The target is the bacterial mRNA interferase RelE/StbE, or possibly one domain of it. The site spans a helical surface, with both charged and nonpolar side chains, and the neighboring N-terminal strand. The binder is a nanobody (VHH).

Target sequence: MEVVFTKTFLKDLAKVFPVKRRKEIEHFIFEELQLVSSLEEIDFAEKMKGHKNFYKIRFGDYRMGIYRLENRIELKRVLHRKEIYKYFP

Starting nanobody: AVQLQASGGGFVQPGGSLRLSCAASGFTGSIYLMGWFRQAPGKEREFVSYIWWDSGSTYYEDSVKGRFTISRDNSKNTVYLQMNSLRAEDTATYYCAAIELNFATNGIKIYWGQGTQVTVSS

Folding the sequences together gives this model.
Amino acid sequence: MEVVFTKTFLKDLAKVFPVKRRKEIEHFIFEELQLVSSLEEIDFAEKMKGHKNFYKIRFGDYRMGIYRLENRIELKRVLHRKEIYKYFP
Amino acid sequence: AVQLQASGGGFVQPGGSLRLSCAASGFTGSIYLMGWFRQAPGKEREFVSYIWWDSGSTYYEDSVKGRFTISRDNSKNTVYLQMNSLRAEDTATYYCAAIELNFATNGIKIYWGQGTQVTVSS
């Protein structure tokens, strides 16, 4: 699975708090997400209602918003649950 | 080709100190973070510490907090691990790792070094 990011995603990630939460998200991206062949293999990835190919993944109070293509996952946003739906999709 | 060269391991008595270094070369993208992991024989590899390359922010596994200090030298693409107050349970092969971001492709890649042995024994 090809995993790609945006500059906005990196800025979001740098603000994730506490640092333990940021490390957990990064561990998922770098070690787990690279190995999946489809998002259906990820039990906690949820399709976003009314938005084809957009998914969210929960990390405590944070949500990671992704866009799925056939063999490519785009990391779009990672924001607190109170903020993400203002900006994502 | 990306290479991570770890060094500085050795034999040390409990309570002693060692300083590990890991020099990185061959990246075509940017270093996002570097870190240290360790693996004792018959055990799973475990996280030790990260340093985020741009900010210099650090994060430590609970069992090494206050004893280990991670640092970097951006000009040399080198990360260090100062290990103080070493204990027998710190005995392991220590691996450095680096995360590369490629802004031309927006790709993410992890690289691992060969490792350096740390042995803490009286």
């Amino acid at each position: 699975m090809e995993v790609v990011f945006t500059k906005t995603f990196l800025k979001d990630l740098a603000k994730v708090f506490p640092v333990k939460r940021r490390k957990e998200i990064e561990h998922f991206i770098f070690e787990e997400l690279q190995l999946v062949s489809s998002l259906e293999e990820i039990d906690f990835a949820e399709k976003m209602k009314g938005h084809k190919n957009f998914y969210k993944i929960r990390f405590g109070d944070y949500r990671m918003g992704i866009y799925r293509l056939e063999n490519r996952i785009e990391l779009k946003r990672v924001l607190h649950r109170k903020e993400i739906y203002k900006y994502f999709p | 080709a990306v290479q991570l060269q770890a060094s500085g391991g050795g034999f040390v008595q409990p309570g002693g100190s060692l300083r590990l270094s890991c020099a990185a070369s061959g990246f075509t993208g940017s270093i996002y973070l570097m870190g240290w992991f360790r693996q004792a024989p018959g055990k799973e590899r475990e996280f030790v510490s990260y340093i985020w390359w741009d900010s210099g922010s650090t994060y430590y596994e609970d069992s090494v907090k206050g004893r280990f200090t991670i640092s970097r030298d951006n000009s040399k693409n080198t990360v260090y691990l100062q290990m103080n107050s070493l204990r027998a349970e710190d005995t392991a092969t220590y691996y450095c790792a680096a995360i590369e971001l490629n802004f031309a492709t927006n790709g993410i890649k992890i690289y691992w070094g060969q490792g350096t042995q740390v042995t803490v024994s009286s």

Numbering is sequential along each chain and follows no antibody scheme. All structures and binding outcomes here are predictions, with no experimental measurements behind them.

In the starting model, the nanobody's Y32 (CDR1) and Y50, W52 and Y59 (CDR2) meet the target's charged helical stretch from K20 to E26. Binder L33 and I99 rest against target F30, while CDR3 also reaches target V3, F5 and L10. Each variant is built on and compared with the incumbent, the best design so far.

## Variant 1: Y50F and G107F

With Y50F in CDR2 and G107F in CDR3, computed binding goes down sharply. In the incumbent, Y50 lies against target K23, and G107 grazes target V3 and F5. The variant cannot be placed reliably, so its contacts are unknown. Either the lost hydroxyl or the new bulk beside the strand could be responsible.

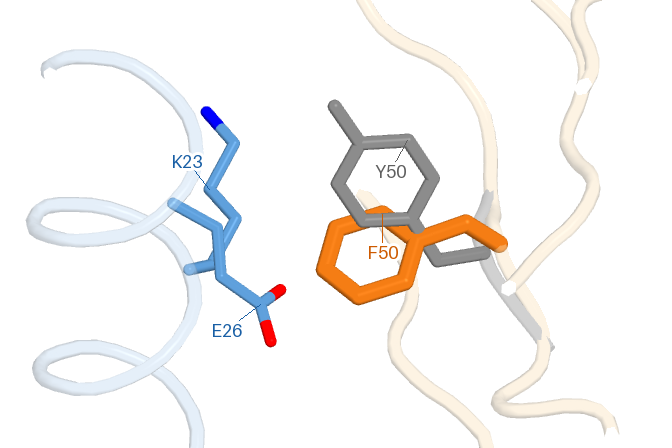
Y50F overlaid on the incumbent's pose, with the old side chain gray, the new one orange, and target K23 and E26 blue. Dashes in these pictures mark polar contacts in a single prediction; a bond that most other predictions lack is treated as absent in the text.

## Variant 2: Y32A

The CDR1 mutation Y32A ranks far lower. The tyrosine hydrogen-bonds to target R22 and E26, which alanine's methyl group cannot do. No dependable pose emerges, but losing these bonds is a likely cause.

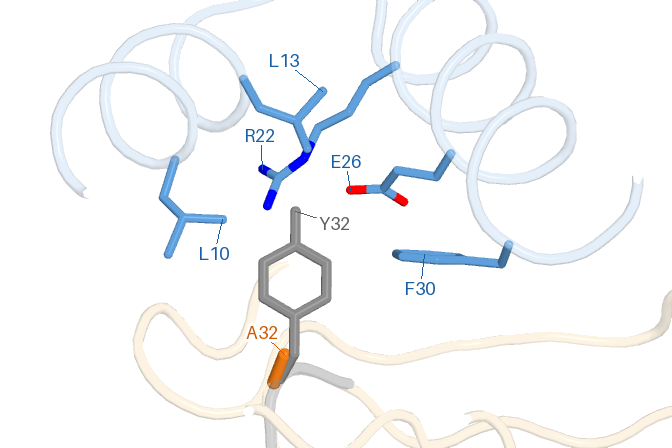
Y32A overlaid on the incumbent's pose, near target R22, E26 and F30.

## Variant 3: Y59R

Y59R, in CDR2, gives a much poorer predicted binder. The original ring rests against target K20 and K23. Arginine's placement is uncertain, though a positive charge would plausibly be repelled by these lysines.

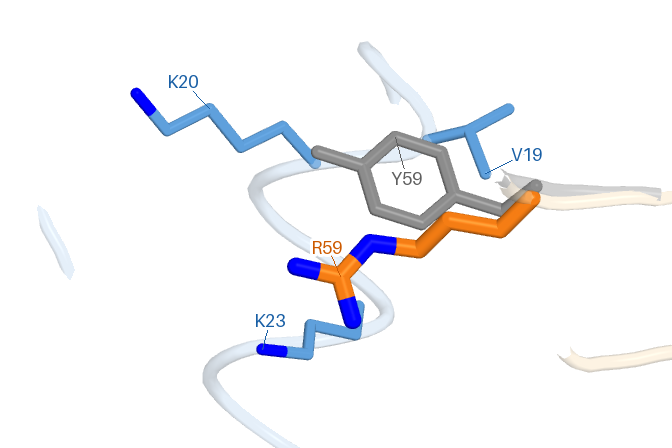
Y59R overlaid on the incumbent's pose, beside target V19, K20 and K23.

## Variant 4: W52Y and I99L

Pairing W52Y in CDR2 with I99L in CDR3 comes out behind in the prediction. Binder W52 lies against target E26 and hydrogen-bonds to it, while I99 touches target F30. Both mutations preserve chemical class but alter shape. Without a trustworthy pose, the contacts cannot explain the loss.

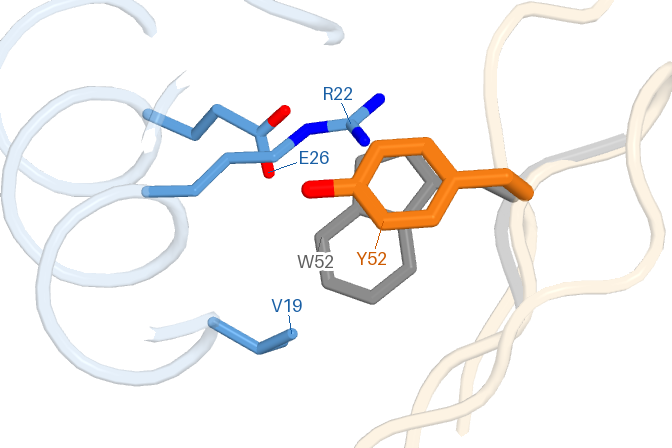
W52Y overlaid on the incumbent's pose, with target V19, R22 and E26.

## Variant 5: W52R and N106G

Together, W52R and the CDR3 mutation N106G are computed to be strongly unfavorable. The incumbent holds target E26 with W52, and its N106 lies against target F5, making a backbone hydrogen bond. The variant has no reliable pose. Removing the indole may cost packing, and glycine may loosen the loop.

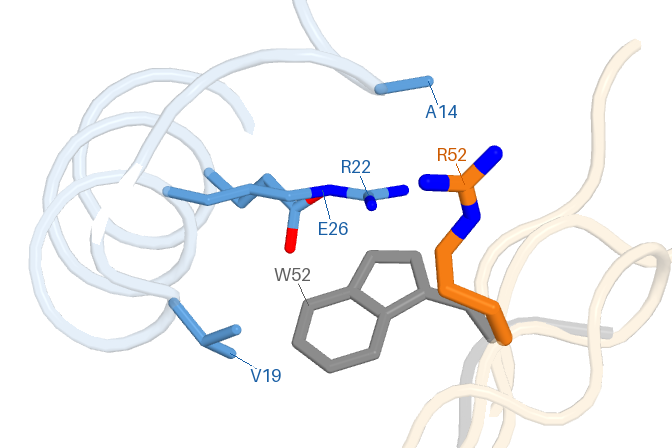
W52R overlaid on the incumbent's pose, near target V19, R22 and E26.

## Variant 6: I99M

With I99M, computed binding goes up greatly, and this variant becomes the incumbent. Isoleucine touches target F30, whereas methionine reaches target I29 as well. Its longer, unbranched side chain probably fits farther into this nonpolar patch. Elsewhere, framework W112 gains contact with target E31, and binder Y32 loses its packing against target E26.

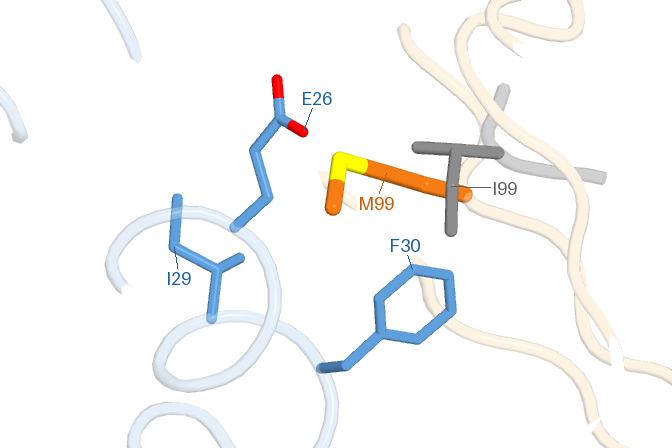
I99M beside target E26, I29 and F30.

## Variant 7: F103T

F103T, in CDR3, ranks far below the new incumbent. Phenylalanine sits against target F5 and L10. The variant's position is unresolved, but small, polar threonine is presumably a poor cover for these hydrophobic residues.

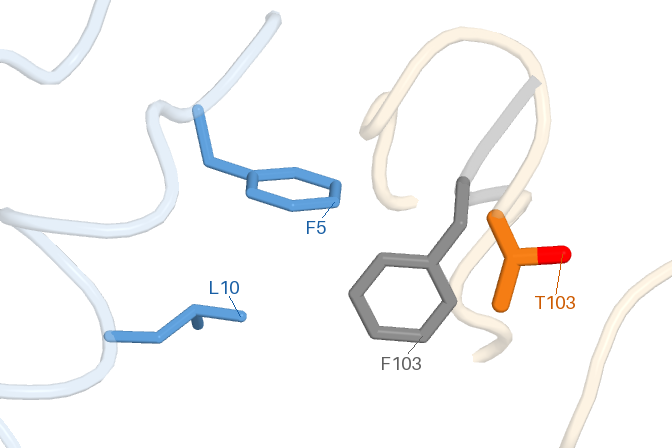
F103T overlaid on the incumbent's pose, with target F5 and L10.

## Variant 8: M99F and I110W

The CDR3 pair M99F and I110W falls far behind in the prediction. In the incumbent, M99 meets target I29 and F30, and I110 meets target F30 and Q34. Two bulky aromatics may crowd this shared surface, although no convincing pose is available to show it.

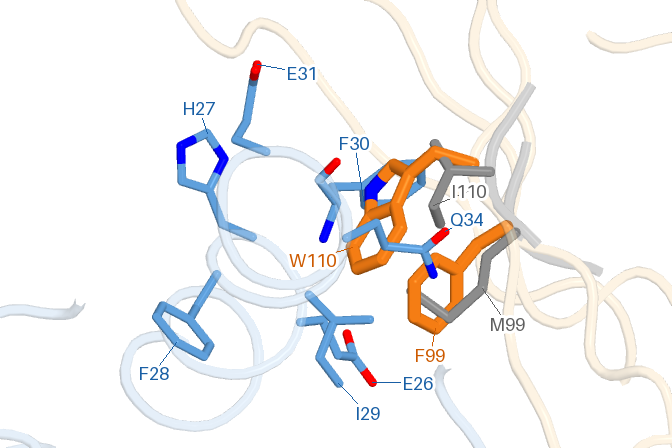
M99F and I110W overlaid on the incumbent's pose, around target I29, F30 and Q34.

## Variant 9: W52R

On its own, W52R lowers computed binding. Tryptophan lies against target R22 and E26 and hydrogen-bonds to the latter. Arginine forms a salt bridge with E26 but brings its positive charge close to R22, which may cancel the benefit. Other contacts rearrange too: binder Y50 gains a hydrogen bond to target E26, while framework R45 loses its salt bridge to target E31.

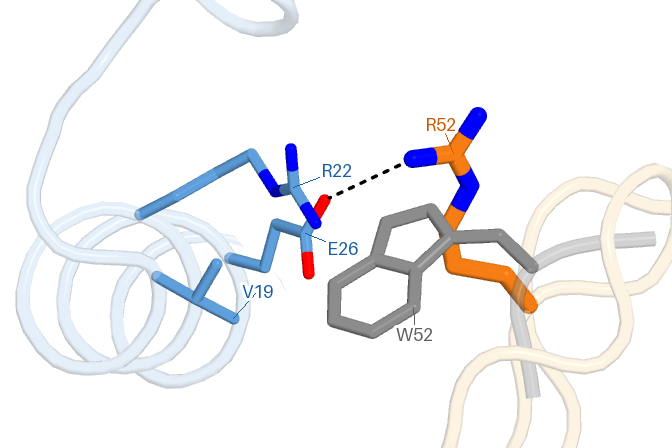
W52R with target V19, R22 and E26.

## Variant 10: W52Y

W52Y alone yields a poorer predicted binder. Tyrosine touches and hydrogen-bonds to target K23 and E26, but gives up target R22, and binder Y59 loses contact with target K20. The broader indole seems to fit this stretch in a way that extra hydrogen bonding does not replace.

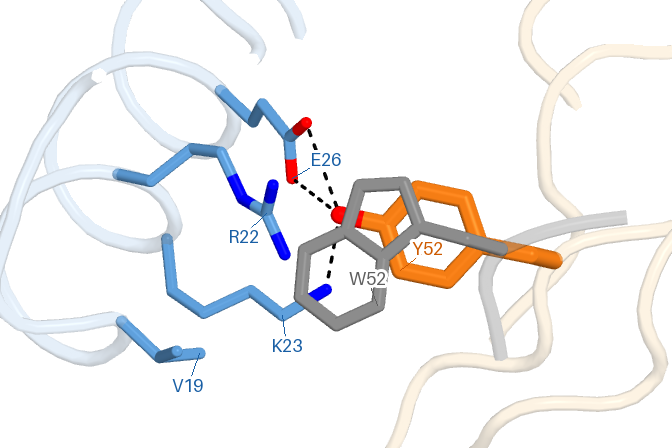
W52Y among target V19, R22, K23 and E26.

## Variant 11: Y50V and W52Y

Combining Y50V with W52Y is computed to be highly unfavorable. Binder Y50 lies against target K23 and F30, whereas valine makes no consistent contact. Y52 again bonds to target E26 and misses R22, and binder L33, F47 and N106 also lose packing. Since W52Y alone costs less, shortening position 50 probably adds to the damage.

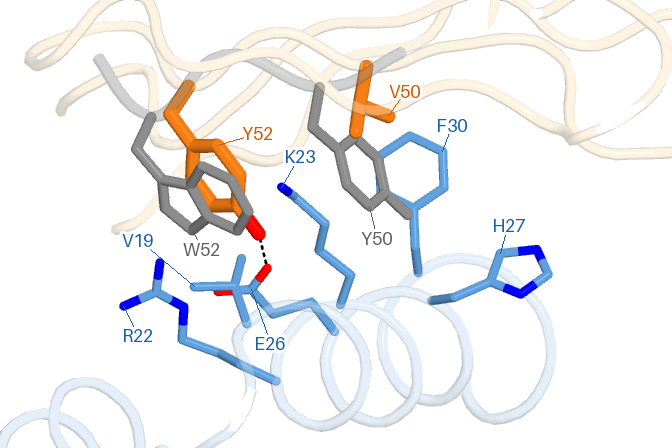
Y50V and W52Y near target R22, K23, E26 and F30.

## Variant 12: N106M and G107K

N106M with G107K comes out ahead in the prediction, and both join I99M in the incumbent. Methionine keeps the backbone hydrogen bond and packing with target F5 and adds contact with target T6. Where glycine only skims the strand, lysine lies along target E2 and forms a salt bridge with it. Binder Y32 also regains its packing against target E26, and Y50 gains a hydrogen bond to target H27. Wider coverage and charge pairing may both help, but neither mutation is tested alone.

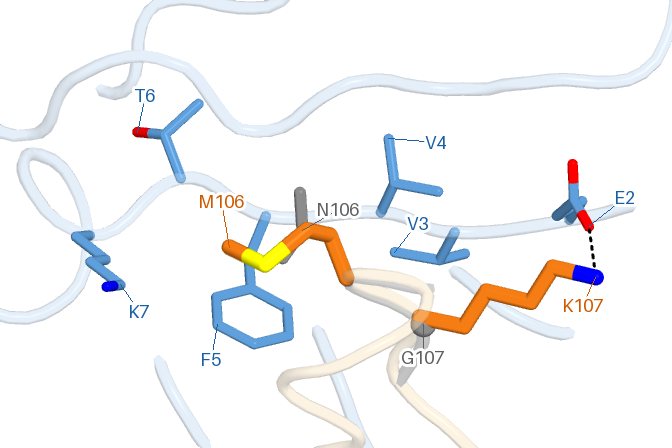
N106M and G107K along target residues E2 to K7.

## Variant 13: I108F

Computed binding drops steeply with I108F in CDR3. Isoleucine nestles among target V3, F5 and I29. Phenylalanine keeps the backbone hydrogen bond to V3, but its ring meets target F5, F9, L10 and L75. The salt bridge from binder R45 to target E31 also disappears. Reaching new neighbors apparently does not make up for leaving the fit against V3 and I29.

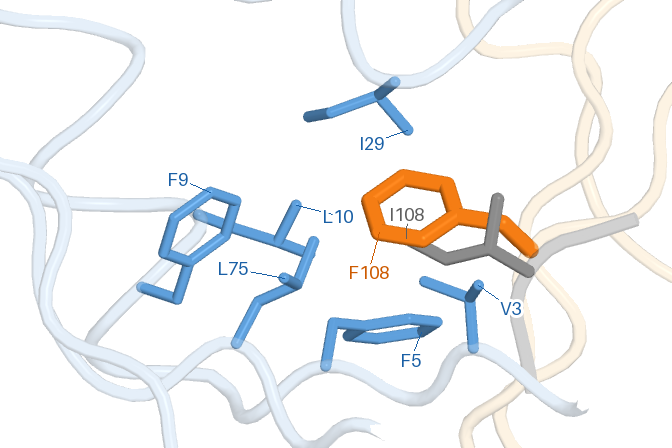
I108F among target V3, F5, F9, L10, I29 and L75.

## Variant 14: Y59Q

The Y59Q variant ranks lower. Tyrosine spans target V19, K20 and K23, while glutamine only brushes target K23 and H27. Binder Y32, R45 and F47 lose interactions with target R22, E31 and K23, respectively. The flat ring probably suits the valine and the lysines' hydrocarbon stems better than a flexible amide does.

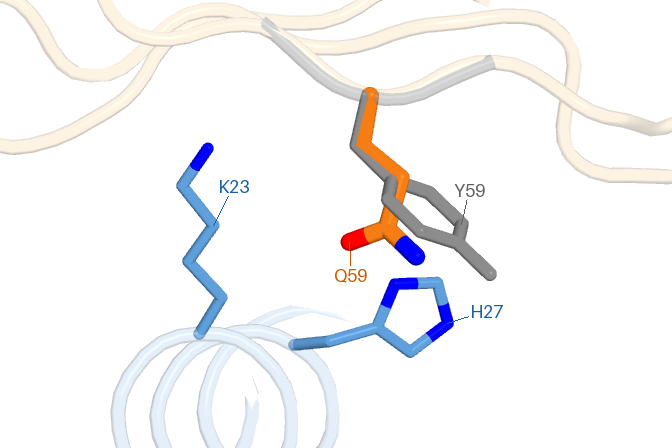
Y59Q near target K23 and H27, with the incumbent overlaid on the variant's pose.

## Variant 15: Y59W and I108F

Y59W plus I108F makes a far poorer predicted binder. Tryptophan meets target K23, E24 and H27, leaving V19 and K20, and binder F108 again loses the packing against target V3 and I29. Because I108F alone causes a large drop, the effect of Y59W remains unclear.

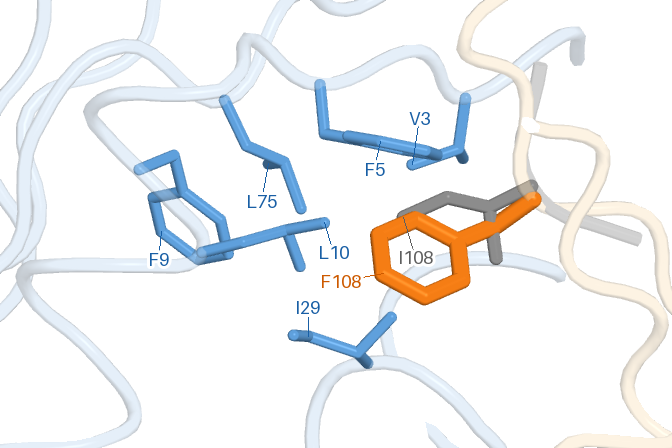
I108F with target V3, F5, I29 and L75 among its neighbors.

## Variant 16: F103I and K107S

With F103I and K107S, the design ranks far lower. Isoleucine retains target F5 but no longer reaches L10, and serine loses the salt bridge to target E2, making only glancing contact with the strand. Both losses plausibly matter, despite a new contact between binder M106 and target K7.

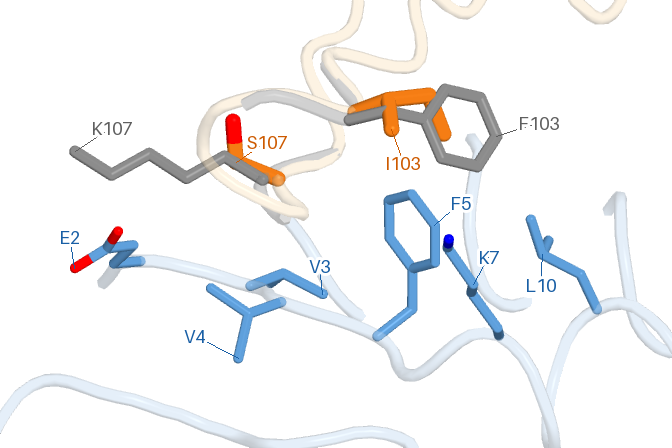
F103I and K107S near target E2, F5, K7 and L10.

## The final design

The best design is variant 12, which carries I99M, N106M and G107K. It ranks far above the start in predicted binding, and its interface is modelled with moderate confidence.

Final nanobody: AVQLQASGGGFVQPGGSLRLSCAASGFTGSIYLMGWFRQAPGKEREFVSYIWWDSGSTYYEDSVKGRFTISRDNSKNTVYLQMNSLRAEDTATYYCAAMELNFATMKIKIYWGQGTQVTVSS

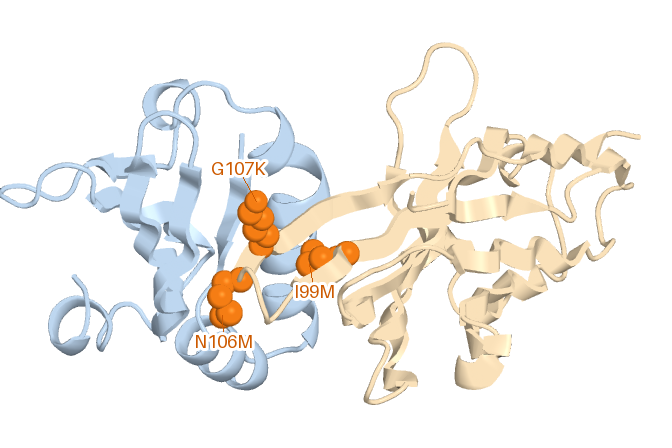
The final complex, with the target pale blue, the binder pale orange, and the side chains changed by I99M, N106M and G107K as orange spheres.

Against the target's charged helical stretch, the predictions favor aromatic side chains that combine packing with polar groups: binder Y32, Y50, W52 and Y59. On the nonpolar surface they favor specific shapes, with flexible M99 against target I29 and F30, aromatic F103 over target F5 and L10, and branched I108 among target V3, F5 and I29. Along the strand, the preferred model has backbone hydrogen bonds from binder positions 106 and 108, with M106 and K107 together extending contact to target T6 and E2.

The predictions argue against shrinking the binder's aromatic contacts, placing arginine at 52 or 59 near the target's positive charges, and introducing bulky rings at 108, or at 99 and 110 together.